Nanobody substitutions against a DUF4357 domain-containing protein

Target, a DUF4357 domain-containing protein from Pseudomonadota: MKKQSILHCDIKGLKARGYLVPNGFLVLKGSEAVHAERPSVKKWPWPRNMRQKLLEDGALIDKDVRLEFTEDVEFSSPSAAAAVIHGGHTNGLTAWKDWKGKTLKDMGSV

Starting nanobody, numbered sequentially along the chain: QVQLQESGGGLVQPGGSLRLSCAASGRIDNIADASWFRQAPGKEREFVAVALRIGGLTFYADSVQGRFTVSRDDAKNTVYLQMNSLKPEDTAVYYCAITIFSPVSGEEEYWGQGTQVTVSA

In silico complex, binder last:
């Protein structure tokens, strides 16, 4: 499979890495996610449900102050990936950036 | 442009069933996530169900778990909500929301105009 550019998602000093795949977004092993869920899960709960499933499967592990991916995980979209990492509803087009800081939204606006 | 057409709403007795459909048309690459929301008069819009493309995963609001089933037919770009054991509390306008994703064109979210579901004795 031909890899796209590696993208980064930084939140409160936590780092996640991933790249676009044909039908979604792949988050790489070693990526971190916030431990706490955002208030938006009360009205949009599937990021919580997905985090719980990944913890049950062992694809995420609880490291006390953060969660960590133990394997590469494919999501249906950049926003789905970002929501799991941020602990709530998140715009993946602005959350994922290349090494120059250019967002996915910027890359699609030429 | 993508357009969503919801259908299947109506008036039903408590304990009855309805099947909602949301047909997406236009330039559709892939439906990434497909969701249903609902809004009763004077209340905030609330999440009902989501069908993710990856893994065939579905998630539901606690209030509908076990009674509602979301599904999708990607060949027809259509999302369904089977609603069983309907209660007066399910009365609301039901909205379809679809995220379409392509690595080339990016990620777009679309909403339907809604379809009324009324459950009354």
């Amino acid at each position: 499979m031909k890899k796209q550019s590696i993208l980064h998602c930084d939140i409160k000093g936590l780092k996640a890495r991933g790249y676009l795949v044909p039908n979604g977004f792949l988050v790489l092993k070693g990526s971190e996610a916030v431990h706490a869920e955002r208030p938006s899960v009360k009205k949009w709960p599937w990021p919580r449900n997905m985090r719980q499933k990944l913890l049950e499967d062992g694809a995420l592990i609880d490291k006390d102050v953060r969660l960590e991916f133990t394997e590469d995980v494919e999501f249906s979209s950049p926003s789905a990936a970002a929501a799991v990492i941020h602990g709530g509803h998140t715009n993946g087009l602005t959350a994922w950036k290349d090494w120059k800081g250019k967002t996915l939204k910027d890359m699609g606006s030429v | 442009q993508v357009q969503l057409q919801e259908s299947g709403g109506g008036l039903v007795q408590p304990g009855g069933s309805l099947r909602l459909s949301c047909a997406a048309s236009g330039r559709i690459d892939n439906i990434a996530d497909a969701s249903w929301f609902r809004q009763a008069p004077g209340k905030e819009r609330e999440f009902v169900a989501v069908a993710l493309r990856i893994g065939g995963l579905t998630f539901y609001a606690d209030s509908v778990q076990g009674r509602f089933t979301v599904s999708r037919d990607d060949a027809k770009n259509t999302v369904y909500l089977q609603m069983n054991s309907l209660k007066p509390e399910d009365t609301a306008v039901y909205y379809c929301a679809i995220t379409i994703f392509s690595p080339v064109s990016g990620e777009e979210e679309y909403w339907g105009q809604g379809t009324q579901v009324t459950v009354s004795a």

Every structure here is a prediction, and every statement about binding is inferred from those structures rather than measured.

1. Problem: With the starting nanobody as the template, what does R53Y+E107M do? Solution: Predicted binding is greatly reduced, and the mutant cannot be placed reliably. In the template, R53 in CDR2 hydrogen-bonds to the backbone of target N23 and S76, while E107 in CDR3 hydrogen-bonds to target S77 and S79. Removing both charged groups probably undermines these bonds, though the pair cannot be judged separately.

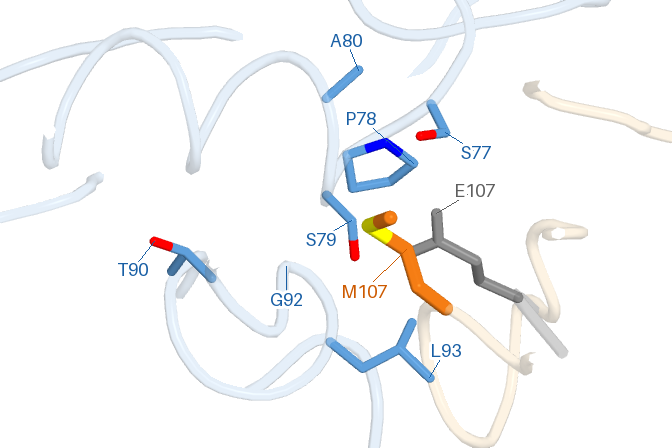
E107M overlaid on the template's pose near target S77, S79 and L93, with the old side chain gray, the new one orange and target residues blue. In every panel, a dashed line is a polar contact in that particular model; the text counts only contacts that most of the models share.

2. Problem: How does V50L+F101Y fare? Solution: It is computed to be highly unfavorable, with no dependable binding geometry. Binder V50 in CDR2 rests against target W46, and F101 in CDR3 lies among target L20, N23, G24, S77 and P78. Both substitutions add bulk, so either could crowd a close fit.

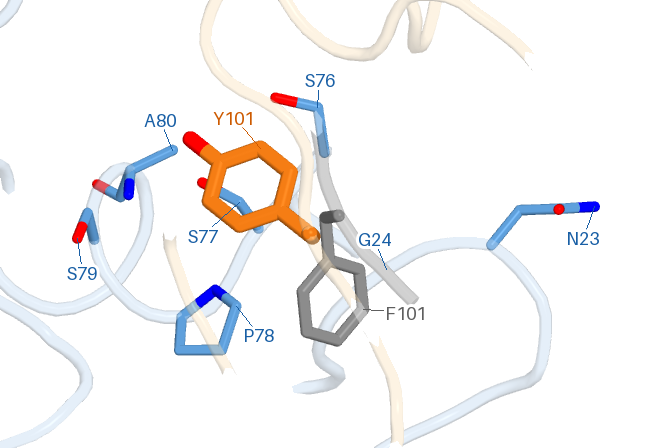
F101Y overlaid on the template's pose near target N23, G24, S77 and P78.

3. Problem: What follows from L52F in CDR2? Solution: The modelled interaction gets much stronger. The leucine has no persistent contact, whereas phenylalanine reaches target W46 and M50, and the backbone of binder A32 gains a hydrogen bond to target S76. The ring appears to fill a gap beside two hydrophobic helix residues. This mutant becomes the template.

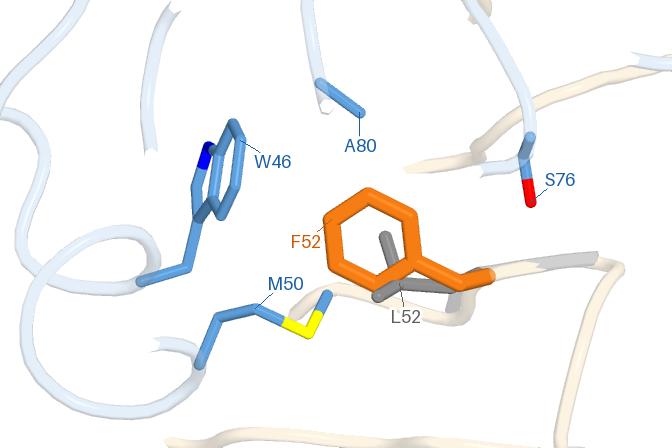
L52F with target W46, M50, S76 and A80.

4. Problem: What is the effect of A32G+L57Q? Solution: This mutant is far inferior by the score, and its position on the target is uncertain. A32 in CDR1 sits against target S76, and L57 in CDR2 against target M50 and K53. Glycine may loosen the first loop and glutamine makes a nonpolar contact polar, but their shares of the loss are unknown.

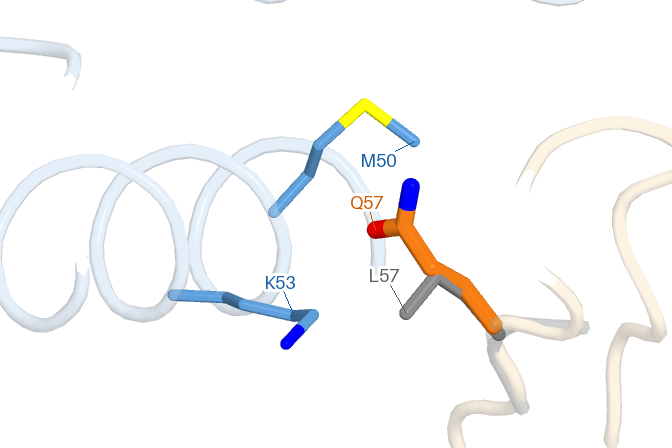
L57Q with target M50 and K53.

5. Problem: How does I54G in CDR2 compare with the template? Solution: It is expected to be a weaker binder. The isoleucine lies along target E74, F75 and S76, with a backbone hydrogen bond to S76. Glycine retains none of this steadily, suggesting that the side chain also helps hold the backbone in place.

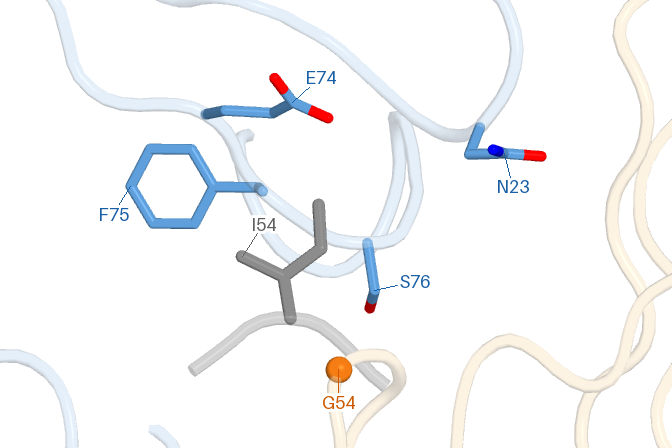
I54G with target E74, F75 and S76.

6. Problem: What happens with F52Y? Solution: Predicted binding falls sharply. Tyrosine still touches target W46 and M50, and binder N30 even gains a hydrogen bond to target N23, so the contacts do not explain the result. One possibility is that the added hydroxyl is costly to bury in hydrophobic surroundings.

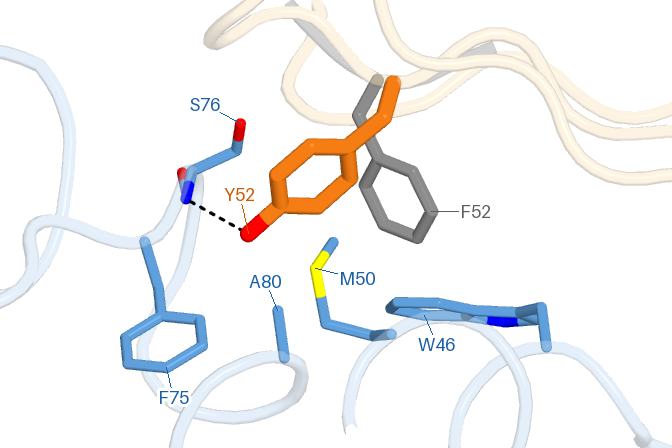
F52Y with target W46, M50, F75 and A80.

7. Problem: And F52I at the same position? Solution: The modelled interaction gets weaker. Isoleucine keeps the contact with target W46 but loses target M50. It is hydrophobic, like phenylalanine, but apparently too short to span both residues.

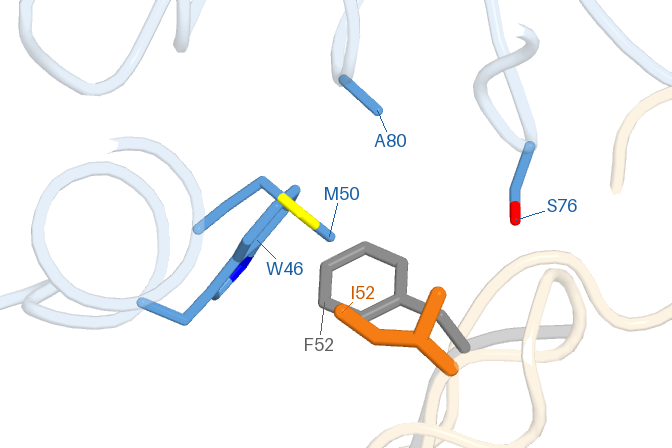
F52I with target W46, M50 and A80.

8. Problem: What does F101V+E107R do in CDR3? Solution: The pair is computed to be strongly unfavorable and yields no trustworthy complex. Valine offers much less surface than the ring that meets target L20 and P78. Arginine reverses the charge of a side chain that accepts hydrogen bonds from target S77 and S79. Either change could be responsible.

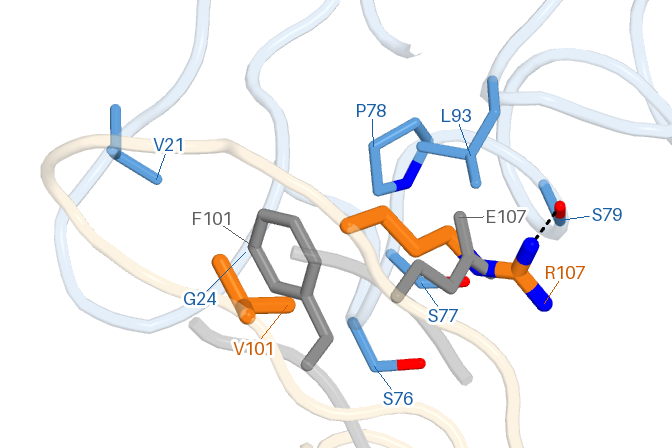
F101V+E107R with target G24, S77, P78, S79 and L93.

9. Problem: How does F59H in CDR2 turn out? Solution: A much weaker binder is expected, and the prediction does not settle on a placement. F59 lies against W46, N49 and M50 on a target helix. Histidine is also aromatic, but is smaller and more polar, which probably suits this largely hydrophobic patch poorly.

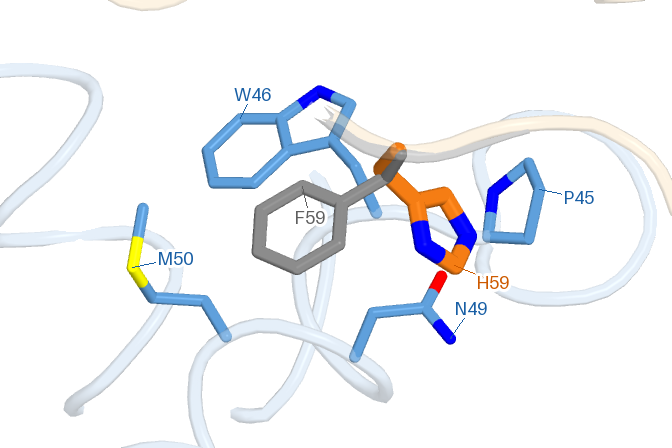
F59H overlaid on the template's pose near target W46, N49 and M50.

10. Problem: What comes of F52W? Solution: By the score it is far inferior, with no reliable docking. The space beside target W46 and M50 accommodates phenylalanine, but the double ring may overfill it. Alongside the leucine, isoleucine and tyrosine results, this suggests narrow limits on both size and polarity.

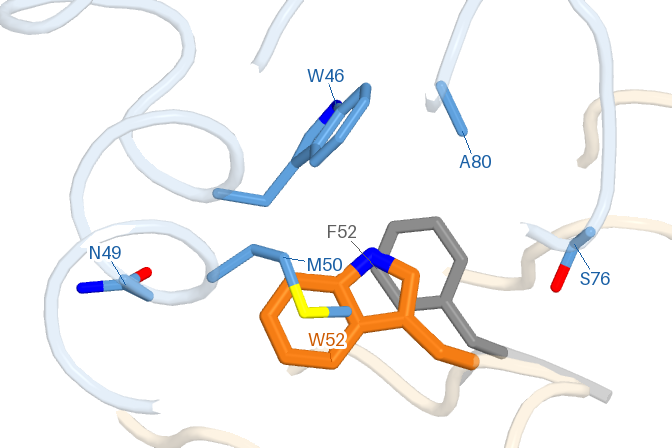
F52W with target W46, N49, M50 and A80.

11. Problem: What does E107W do? Solution: Predicted binding is heavily reduced, leaving the arrangement of the complex unresolved. The glutamate hydrogen-bonds to target S77 and to both the side chain and backbone of target S79, and touches target L93. A bulky indole cannot replace those acceptor oxygens. This single substitution suggests that the earlier changes at binder position 107 could also have been harmful alone.

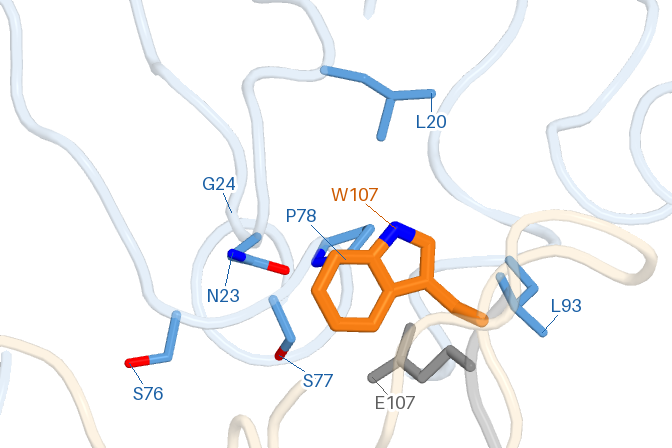
E107W with target S76, S77, P78 and L93.

12. Problem: How does A32R in CDR1 fare? Solution: The modelled interaction gets far weaker, and no well-defined binding mode emerges. Alanine sits close enough to target S76 for its backbone to form a hydrogen bond. A long, charged side chain probably cannot fit at such short range.

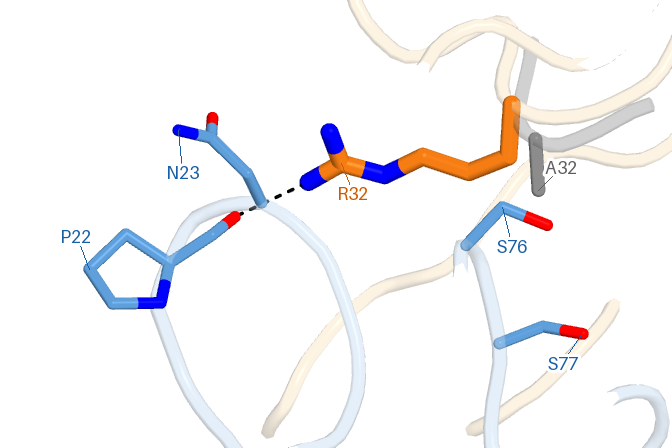
A32R with target N23, S76 and S77.

13. Problem: What is the result of F52V+L57I? Solution: This combination is computed to be very unfavorable. Valine touches target M50 but loses target W46, and the backbone bond from binder A32 to target S76 disappears. Isoleucine keeps the leucine's contacts with target M50 and K53. That points toward the lost ring, although L57I is not tested alone.

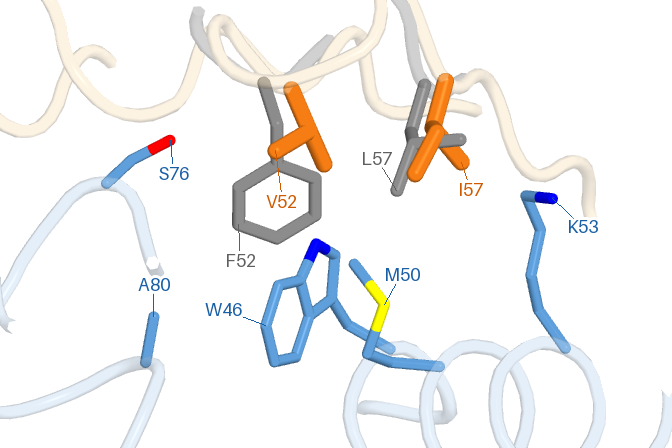
F52V+L57I with target W46, M50 and K53.

14. Problem: What happens with F101R? Solution: Predicted binding is reduced. Arginine still touches target L20, N23 and G24 and adds hydrogen bonds to the backbone of target V21 and G24, but gives up target S77 and P78. Elsewhere, binder N30 gains a bond to target N23, while binder E107 picks up target P78 and loses its bond to target S77. The new contacts seem not to repay the loss of the ring's broad fit.

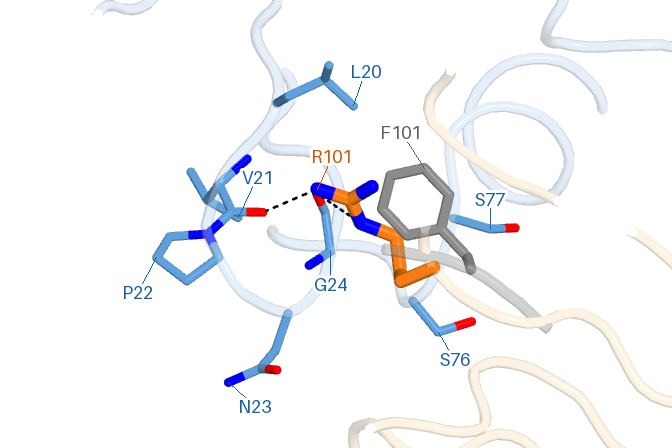
F101R with target L20, V21, N23, G24 and S77.

15. Problem: How does I54V compare? Solution: This mutant is expected to be a stronger binder. Valine preserves the contacts with target E74, F75 and S76, including the backbone hydrogen bond, and the backbone of binder R53 now also bonds to target S76. Unlike glycine, it keeps a branched side chain, and being one carbon smaller than isoleucine may let the loop sit closer. It joins L52F in the template.

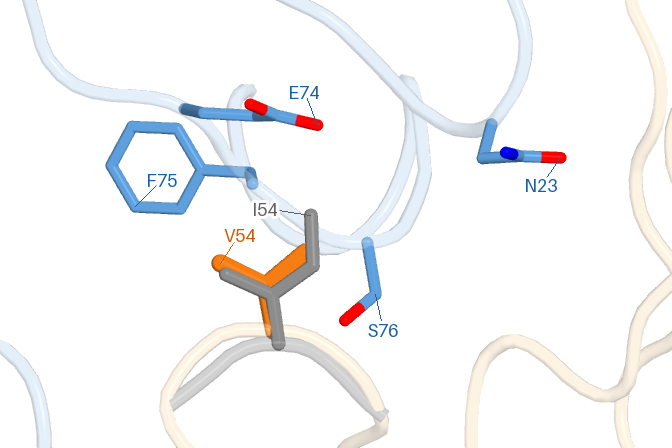
I54V with target E74, F75 and S76.

16. Problem: What does P103M+S105T do in CDR3? Solution: Predicted binding is improved, and both substitutions are kept. The proline touches only target P22, whereas methionine reaches target Q4, L20, V21 and P22 and forms a backbone-to-backbone hydrogen bond with P22. Threonine grazes target S109, where serine had no lasting contact. Binder R53 gains a salt bridge to target E74, while binder E107 loses its bond to target S77. Methionine's flexible length and backbone NH, which proline lacks, may explain the gain, but neither substitution is tested alone.

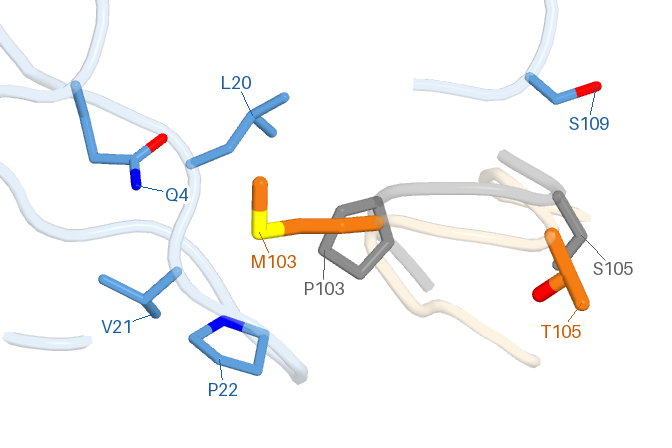
P103M+S105T with target Q4, L20, V21, P22 and S109.

The best design carries L52F+I54V+P103M+S105T. It is far superior to the starting nanobody by the score, and its interface is predicted with confidence.

Final nanobody: QVQLQESGGGLVQPGGSLRLSCAASGRIDNIADASWFRQAPGKEREFVAVAFRVGGLTFYADSVQGRFTVSRDDAKNTVYLQMNSLKPEDTAVYYCAITIFSMVTGEEEYWGQGTQVTVSA

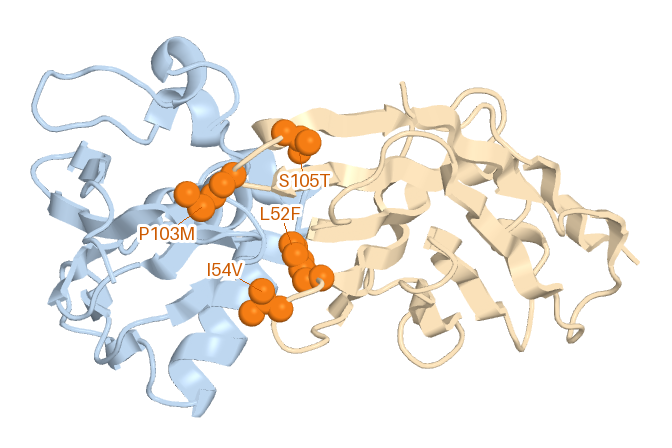
The final complex, with the target pale blue, the binder pale orange and the side chains that differ from the start as orange spheres.

The predictions favor closely fitted nonpolar rings against target W46 and M50. Phenylalanine is preferred at binder position 52 to every alternative tried, and at 59 to histidine. In the modelled complex, binder F37, F47 and V50 extend this cover over target W44, P45 and W46, and binder E44 pairs with target K43, though none of these is tested alone.

Around target E74 to S76, the predictions favor compact side chains that permit backbone hydrogen bonds: alanine at binder position 32 and valine at 54, with R53 reaching target N23 and E74. In CDR3 they favor phenylalanine at 101 between target L20 and P78, glutamate at 107 to accept hydrogen bonds from target S79, and methionine at 103 beside target P22, in combination with threonine at 105.

The binder changes to avoid, by these predictions, are smaller, larger or more polar residues at 52, arginine at 32 or 101, glycine at 54, histidine at 59 and loss of the carboxylate at 107. An extra hydrogen bond does not appear to compensate for a poorer fit.